User: The target is an SCP domain-containing protein from Caenorhabditis: MKLFILLLLLVSTAYNQYPRLPDYRRQRCADETNAYRSHYAKQHSIANMNKLDYNPELEQKLLDKWASIEQCPDTSVKYEDGFVFGLNVKNSKGLIHNLASNAGSMEIACIETTGCEDVPVLSIVMDFG

The starting binder is an antibody Fv: VH: EVQLQQSGPELVQPGASVKISCKTSGYTSIFDFIHWVKQSHGKSLEWIGGIYLGSGGTSYKQSFKDKATLTVDKSSSTAYMELNSLTSEDSAVYYCATDGSVYWGQGTLVTVSA VL: DILLTQSPAILSVSPGERVSFSCRASQSVNNNLHWFQQRINGSPRLLIEYASNLKSGIPSRFSGSGSGTDFTLTINSVESEDIADYYCQQGSQLPLTFGSGTKLEIK

Predicted starting complex, target first:
Amino acid sequence: MKLFILLLLLVSTAYNQYPRLPDYRRQRCADETNAYRSHYAKQHSIANMNKLDYNPELEQKLLDKWASIEQCPDTSVKYEDGFVFGLNVKNSKGLIHNLASNAGSMEIACIETTGCEDVPVLSIVMDFG
Amino acid sequence: EVQLQQSGPELVQPGASVKISCKTSGYTSIFDFIHWVKQSHGKSLEWIGGIYLGSGGTSYKQSFKDKATLTVDKSSSTAYMELNSLTSEDSAVYYCATDGSVYWGQGTLVTVSA
Amino acid sequence: DILLTQSPAILSVSPGERVSFSCRASQSVNNNLHWFQQRINGSPRLLIEYASNLKSGIPSRFSGSGSGTDFTLTINSVESEDIADYYCQQGSQLPLTFGSGTKLEIK
Repeated sequence: MKLFILLLLLVSTAYNQYPRLPDYRRQRCADETNAYRSHYAKQHSIANMNKLDYNPELEQKLLDKWASIEQCPDTSVKYEDGFVFGLNVKNSKGLIHNLASNAGSMEIACIETTGCEDVPVLSIVMDFG
Repeated sequence: EVQLQQSGPELVQPGASVKISCKTSGYTSIFDFIHWVKQSHGKSLEWIGGIYLGSGGTSYKQSFKDKATLTVDKSSSTAYMELNSLTSEDSAVYYCATDGSVYWGQGTLVTVSA
Repeated sequence: DILLTQSPAILSVSPGERVSFSCRASQSVNNNLHWFQQRINGSPRLLIEYASNLKSGIPSRFSGSGSGTDFTLTINSVESEDIADYYCQQGSQLPLTFGSGTKLEIK
């Protein structure tokens, strides 16, 4: 337990450049993404669009991905290790469609980044099926 | 660049309602969230609530749940706040602001005549 | 609700002096504390986000520091255009809350 706690603290301090969202922002991110997915599913006759549950444990994947980037990333979608990442989602109509269209996804996490844009923007990770 | 343009000042009678608009322009995302903030004359700022421009999902401070109603018109990217049952305590400047509070509207003065 | 206590209520200084504004939170807000300037008849203007991050276009004489419950905004050499009210705001939990403000005056 003590060693495991120390390892978690070391990992946390290495990634504190982009701190985790407060709980109300986590829920907002999930709710908005689910609202968009629901609209997308209706528009495209998708019968089995899963509702995403927010999983704070997925936030570490975003933090790890972001920490590996030396400069603000371009807005993009990346697929890696069974996950899909929406990076720096600022003008994201096409990118949100790409994230929203995966009916099999069940979980989501989000981080907020500052300093790349005038307003804060979100980066998102979801599992994909 | 995001810009927020609010509707003009309102002089209203006690008991009436008023609807304030906040038209947004510039970058648009499903995560665009508009905050509403009250400032009574000579006083600090008080958060009322906020609304997503995309979904219309809302969040309210408890003390404003029965006073304010937030709505959005997606086609015009305009957020609205309706204040009901106005009293002199509702006289204030009301602001809309982007998430992160980087951009603010110019403010809408509401005066409830005693 | 998280209470933000700003002190003092009024700062009166001469041009060129260094001035500091204090904001204390009733519980930890981590670094989710932001500073605003409001000139007479103006809208609030974001100066500092996340305790210490100076916004683009804000003069470098402004800086922010602190974490947890104790935060400071500093102007290292006050100019006449800095006459304004200054507010802190926390974003760590709902409802969002603002401090009562500190008025900056020039002697």

Where does it sit?

Model: It covers a helical surface carrying Tyr24, Arg25, Arg28, Glu32 and Tyr36, and reaches strand residues Leu122 and Ile124 and a loop bearing Asp118 and Val119. All structures and binding outcomes here are computed, not measured. Numbering is sequential along each chain; binder residues are marked VH or VL, and the rest are the target's.

User: What's the verdict on VL G91W?

Model: Unfavourable, with weaker predicted binding. VL Gly91, in CDR-L3, hydrogen bonds to Tyr24 through its backbone. Tryptophan rests against Arg25 instead, and VH contacts with Arg28 and Asp118 loosen, suggesting that its bulk disturbs the wider fit.

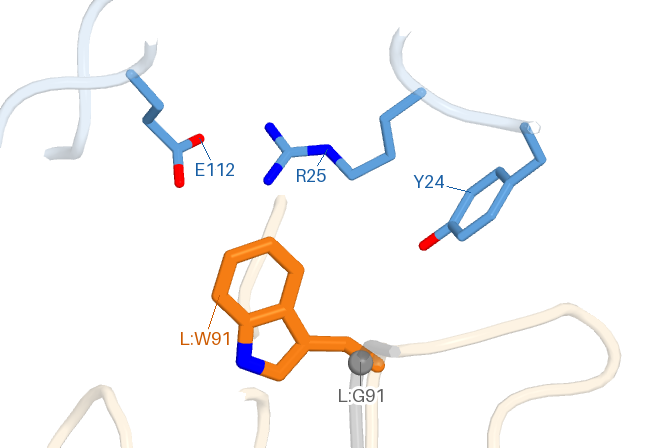
VL G91W, with the old residue gray, the new one orange, and target Tyr24, Arg25 and Glu112 blue. Throughout, dashed lines are the polar contacts of just the one model drawn; the description keeps to bonds found in a majority of the models.

User: Would VH V102K hurt how this binder sticks to the target?

Model: Yes, it's predicted to hurt. VH Val102, in CDR-H3, makes a hydrophobic contact with Val119. Lysine finds no stable partner, and neighbouring VH Tyr103 stops packing against that loop. A long, charged side chain seems ill suited here.

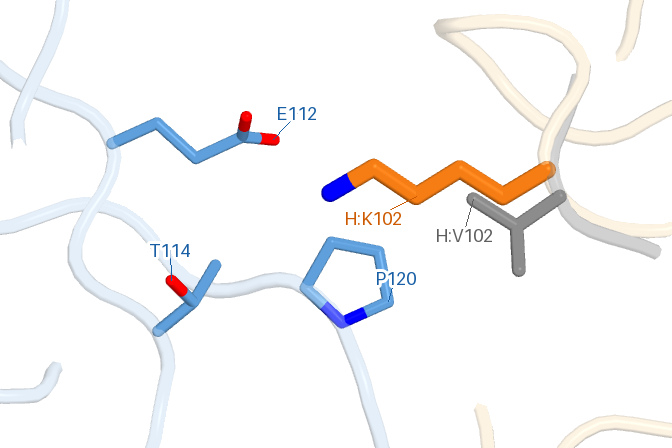
VH V102K near target Glu112, Thr114 and Pro120, with the old binder laid onto the new pose.

User: Is the VL G91M + L94G variant worse at binding than the running best?

Model: Yes, it is predicted to be far worse. Both CDR-L3 positions normally hold Tyr24, VL Gly91 by its backbone and VL Leu94 by its side chain. The variant cannot be placed reliably, so its contacts are unknown, and neither replacement can be blamed alone.

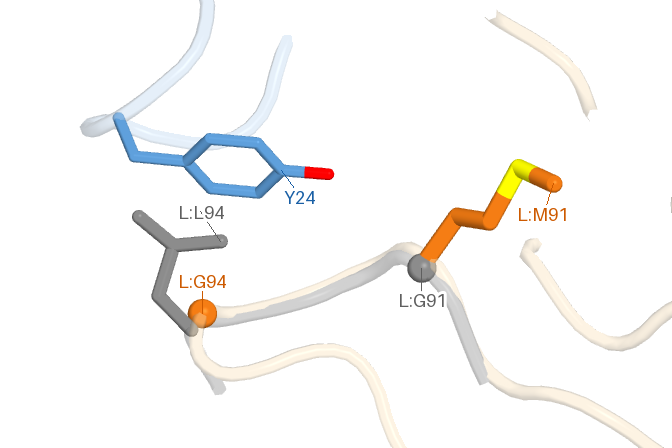
VL G91M + L94G laid onto the earlier design's pose, beside target Tyr24.

User: Does VH Y27W + T28V sacrifice binding strength?

Model: Yes, predicted strength drops. In CDR-H1, VH Tyr27 has no lasting contact, whereas tryptophan reaches Lys90, Val119 and Val121. VH position 28 only grazes the target either way. The added contacts don't explain the loss.

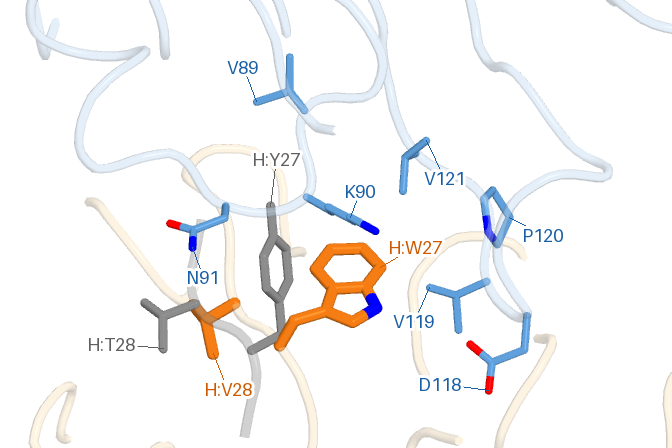
VH Y27W + T28V near target Lys90, Val119 and Val121.

User: Is VL N31L better, worse, or the same as the running best?

Model: About the same, by prediction. VL Asn31, in CDR-L1, merely brushes Pro19, and leucine settles against nothing, so little appears to be at stake. The starting design remains the running best.

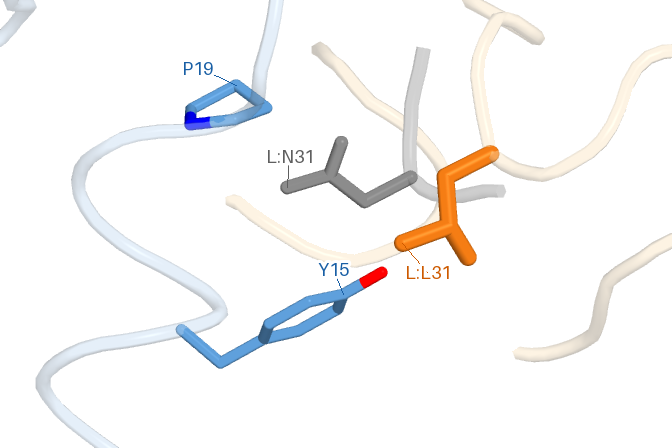
VL N31L near target Tyr15 and Pro19.

User: What's the verdict on VH Y103H?

Model: Neutral, with predicted binding essentially unchanged. In CDR-H3, histidine keeps tyrosine's hydrogen bond and packing with Asp118 but gives up Val119. The smaller polar ring seems adequate, though it isn't carried forward.

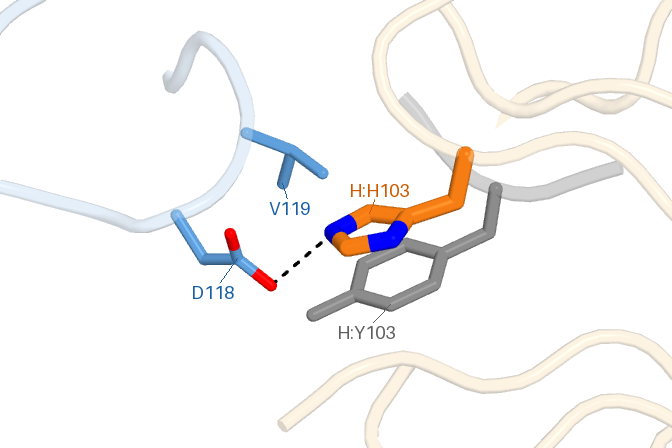
VH Y103H beside target Asp118 and Val119.

User: Would VH Y52F hurt binding?

Model: No, it's actually predicted to help, and it becomes the running best. This CDR-H2 ring loses its hydrogen bond to Arg28 but still lies against Arg28 and Glu32. New hydrogen bonds join VH Ser29 to the Val89 backbone and the VH Ser55 backbone to Glu32. Both also appear in the neutral VL N31L round, so they hardly explain the gain. The ring may simply sit more comfortably without its hydroxyl.

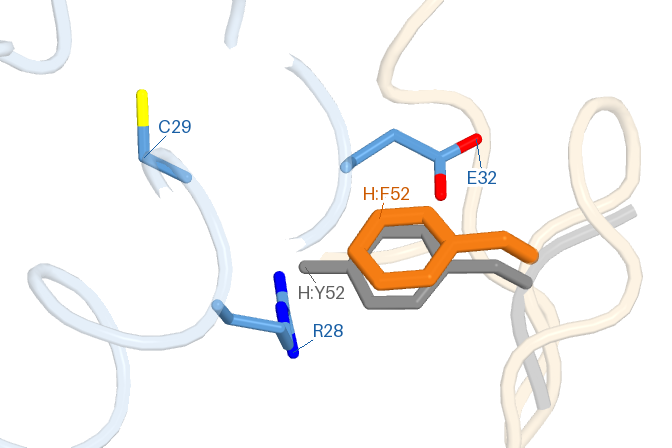
VH Y52F beside target Arg28, Cys29 and Glu32.

User: Is the VL G91S variant worse at binding than the running best?

Model: Yes, far worse in the prediction. Serine loses the backbone hydrogen bond to Tyr24 and only skims that residue and Pro22. Since small and large side chains both cost this bond, the loop probably needs glycine's compactness or backbone freedom.

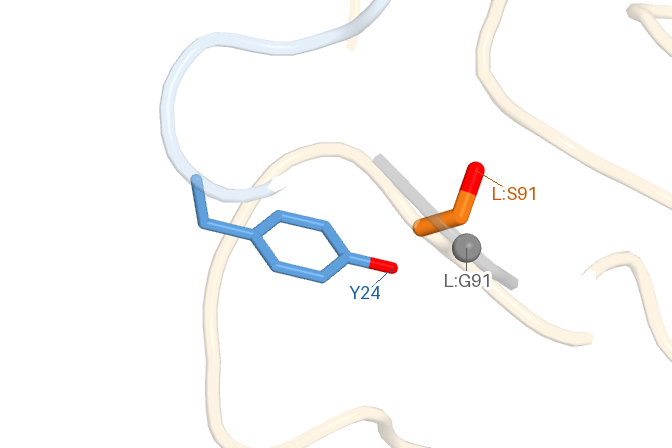
VL G91S beside target Tyr24.

User: Does VH Y103H + VL L96V sacrifice binding strength?

Model: Yes, a great deal of predicted strength. VH His103 retains the contacts with Asp118 and Val119, while VL position 96, in CDR-L3, grazes Tyr24 before and after. The contacts leave the drop unexplained. Histidine's earlier neutrality casts suspicion on the valine, but this round doesn't isolate it.

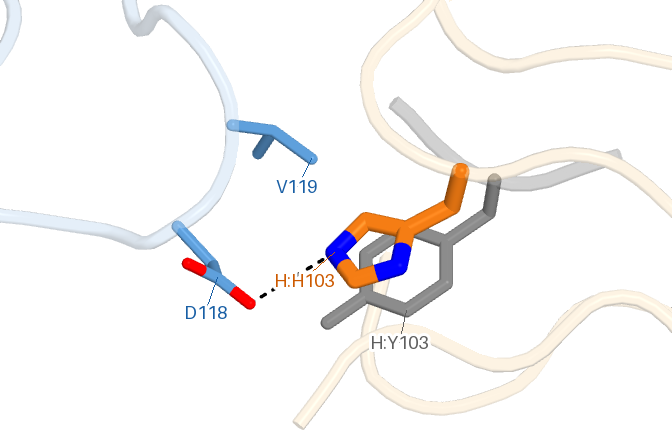
VH Y103H with target Asp118 and Val119.

User: Is VH F31Y + D99E better, worse, or the same?

Model: Better, as modelled, and both replacements join the running best. In CDR-H1, VH Tyr31 keeps the ring against Glu32, Val89, Leu122 and Ile124 and adds a hydrogen bond to Thr33. In CDR-H3, the longer VH Glu99 preserves the salt bridges to Arg25 and Arg28 and also lies along Arg25. Either could contribute, as could new hydrogen bonds from VH Thr28 to Lys90 and Ser92.

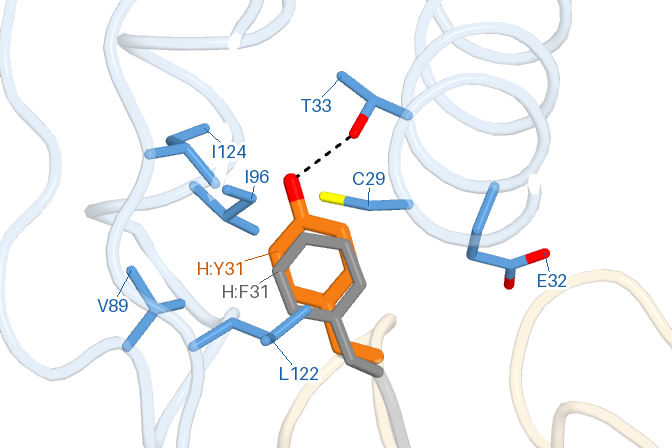
VH F31Y among target Glu32, Thr33, Val89, Leu122 and Ile124.

User: What's the verdict on VH G54F + VL N31K?

Model: Favourable: predicted binding improves, and both are carried forward. VH Gly54, in CDR-H2, hardly reaches Glu32, whereas phenylalanine covers Ala35, Tyr36 and His39, a helical patch suited to an aromatic ring. VL position 31 makes no stable contact either way, while VL Lys55 gains a hydrogen bond to the Asp118 backbone. The phenylalanine is the likelier cause, though the pair isn't separated.

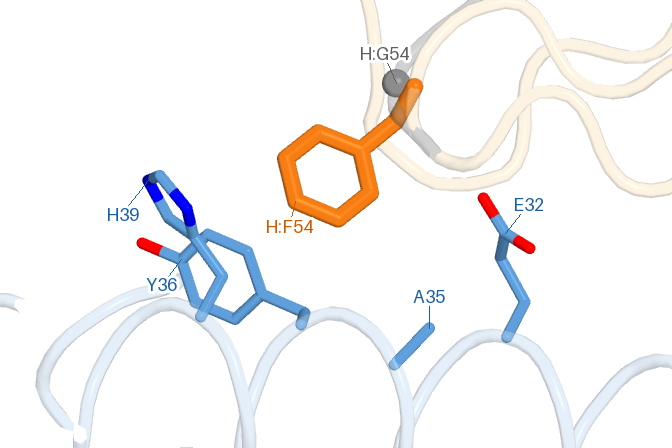
VH G54F beside target Glu32, Ala35, Tyr36 and His39.

User: Would VH Y31E + F52L hurt how the binder sticks?

Model: Yes, it's predicted to hurt badly. VH Glu31 gives up the hydrophobic packing and the Thr33 bond, VH Leu52 leaves Glu32 and scarcely meets Arg28, and the binder shifts. Removing both rings probably undermines the fit, and the new carboxylate may repel Glu32.

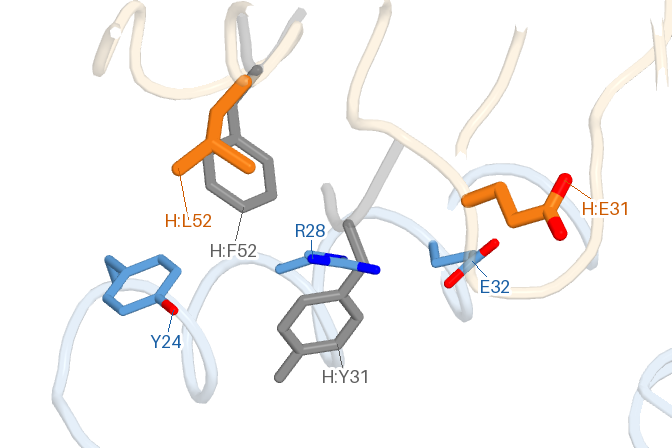
VH Y31E + F52L near target Tyr24, Arg28 and Glu32, with the old binder laid onto the new pose.

User: Is the VH F33W + VL Y50F variant worse than the running best?

Model: Yes, its computed binding is worse. In CDR-H1, VH Trp33 keeps the Arg28 contact and adds packing and a hydrogen bond with Glu32, but VH Phe52 loses Arg28 and VH Tyr31 loses Ile124. In CDR-L2, VL Phe50 cannot hydrogen bond to Glu112 and trades Tyr18 and Pro19 for Thr114. Crowding, the missing hydroxyl or both could be responsible.

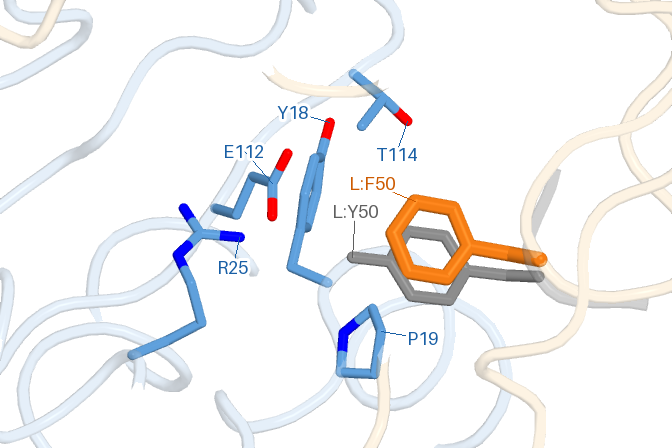
VL Y50F near target Tyr18, Pro19, Glu112 and Thr114.

User: Does VH Y31F sacrifice binding strength?

Model: Yes, modelled strength falls. Phenylalanine still meets Cys29, Glu32, Val89 and Leu122, but the Thr33 hydrogen bond and Ile124 contact disappear. This reversal isolates the hydroxyl, supporting a role for tyrosine in the earlier paired gain.

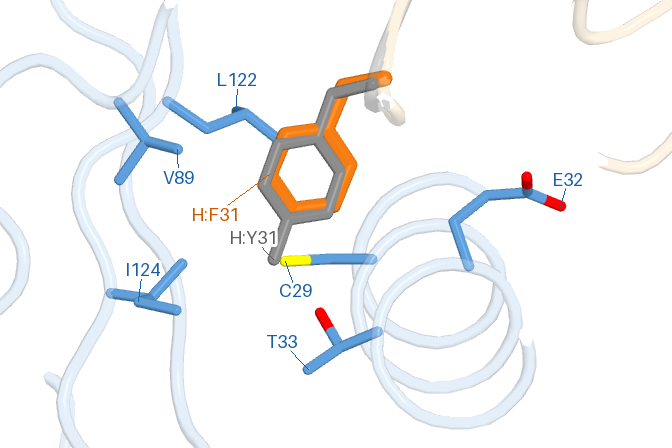
VH Y31F among target Cys29, Thr33, Leu122 and Ile124.

User: Is VH F52Q + VL K55Y better, worse, or the same?

Model: Worse, by prediction. VH Gln52 touches Glu32 but lacks the ring's contact with Arg28. In CDR-L2, VL Tyr55 keeps the hydrogen bond to the Asp118 backbone but, being uncharged, forfeits lysine's salt bridge. Either loss could matter.

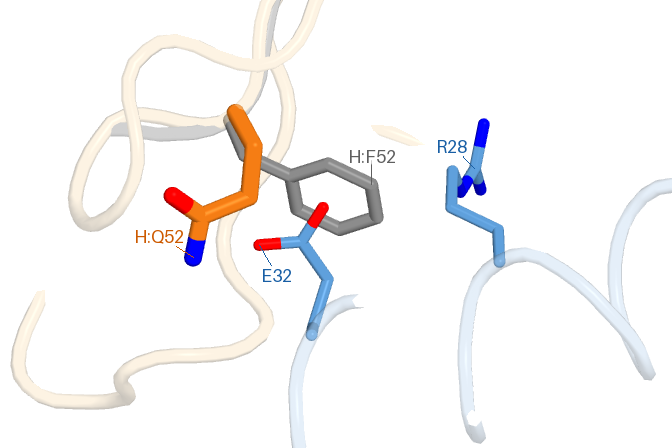
VH F52Q beside target Arg28 and Glu32.

User: What's the verdict on VH Y31K?

Model: Unfavourable, with far weaker predicted binding. Lysine still hydrogen bonds to Thr33 and touches Leu122, but loses Cys29, Glu32, Val89 and Ile124. The bond alone seems insufficient: this largely hydrophobic pocket probably needs a ring and accommodates charge poorly.

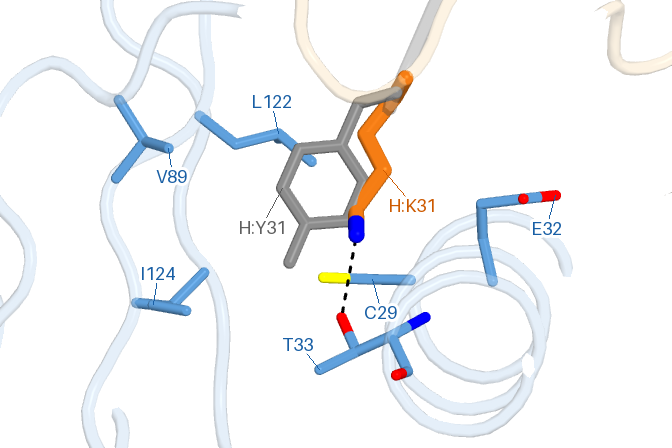
VH Y31K among target Thr33, Val89, Leu122 and Ile124.

User: Would VH Y31N + VL S56L hurt binding?

Model: Yes, a large loss is expected. VH Asn31 keeps only Leu122, apparently too small to fill the pocket. In CDR-L2, VL Ser56 nestles against Asp118 and bonds to it through its backbone, while leucine does neither. Their shares of the damage can't be separated.

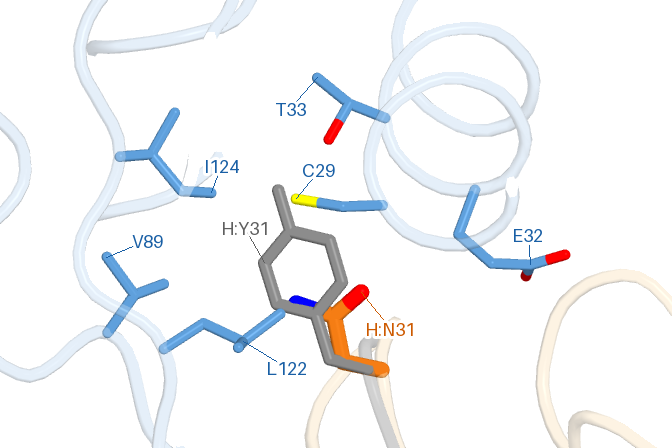
VH Y31N among target Glu32, Thr33, Val89 and Leu122.

User: Which design is best overall?

Model: The one carrying VH F31Y + Y52F + G54F + D99E and VL N31K. It is predicted to bind far better than the start, with a confidently modelled interface.

Its sequences are: VH: EVQLQQSGPELVQPGASVKISCKTSGYTSIYDFIHWVKQSHGKSLEWIGGIFLFSGGTSYKQSFKDKATLTVDKSSSTAYMELNSLTSEDSAVYYCATEGSVYWGQGTLVTVSA VL: DILLTQSPAILSVSPGERVSFSCRASQSVNKNLHWFQQRINGSPRLLIEYASNLKSGIPSRFSGSGSGTDFTLTINSVESEDIADYYCQQGSQLPLTFGSGTKLEIK

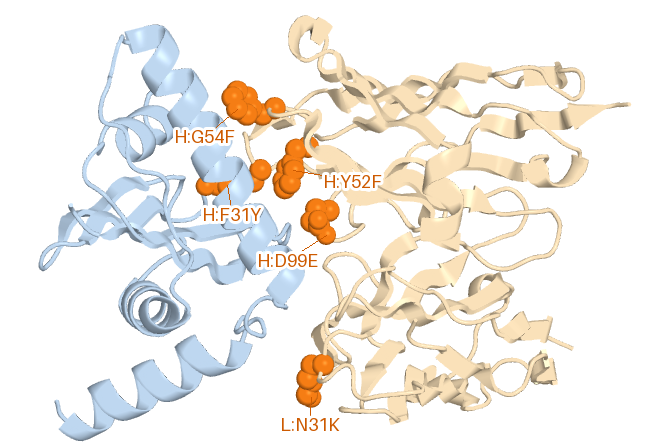
The whole final complex, with the target pale blue, the binder pale orange, and side chains that differ from the start as orange spheres.

User: What does this target want from a binder?

Model: The predictions favour aromatic rings along its helical face. The clearest case is VH Tyr31, which fills a hydrophobic pocket while bonding to Thr33. Phenylalanine is preferred to tyrosine at VH 52, against Arg28 and Glu32. VH Phe54 over Ala35, Tyr36 and His39, and acidic VH Glu99 beside Arg25 and Arg28, also fit well, though each is supported only as part of a pair.

Around that core, the predictions favour keeping VL Gly91 for its backbone bond to Tyr24, and valine over lysine at VH 102. Paired replacements suggest, less firmly, keeping hydrophobic VL Leu94 and VL Leu96 near Tyr24, VL Tyr50 for Glu112, and VL Lys55 and VL Ser56 for Asp118. They argue against adding a side chain at VL 91, putting charged or small polar residues at VH 31, and assuming that a bulkier residue helps just because it touches more of the target.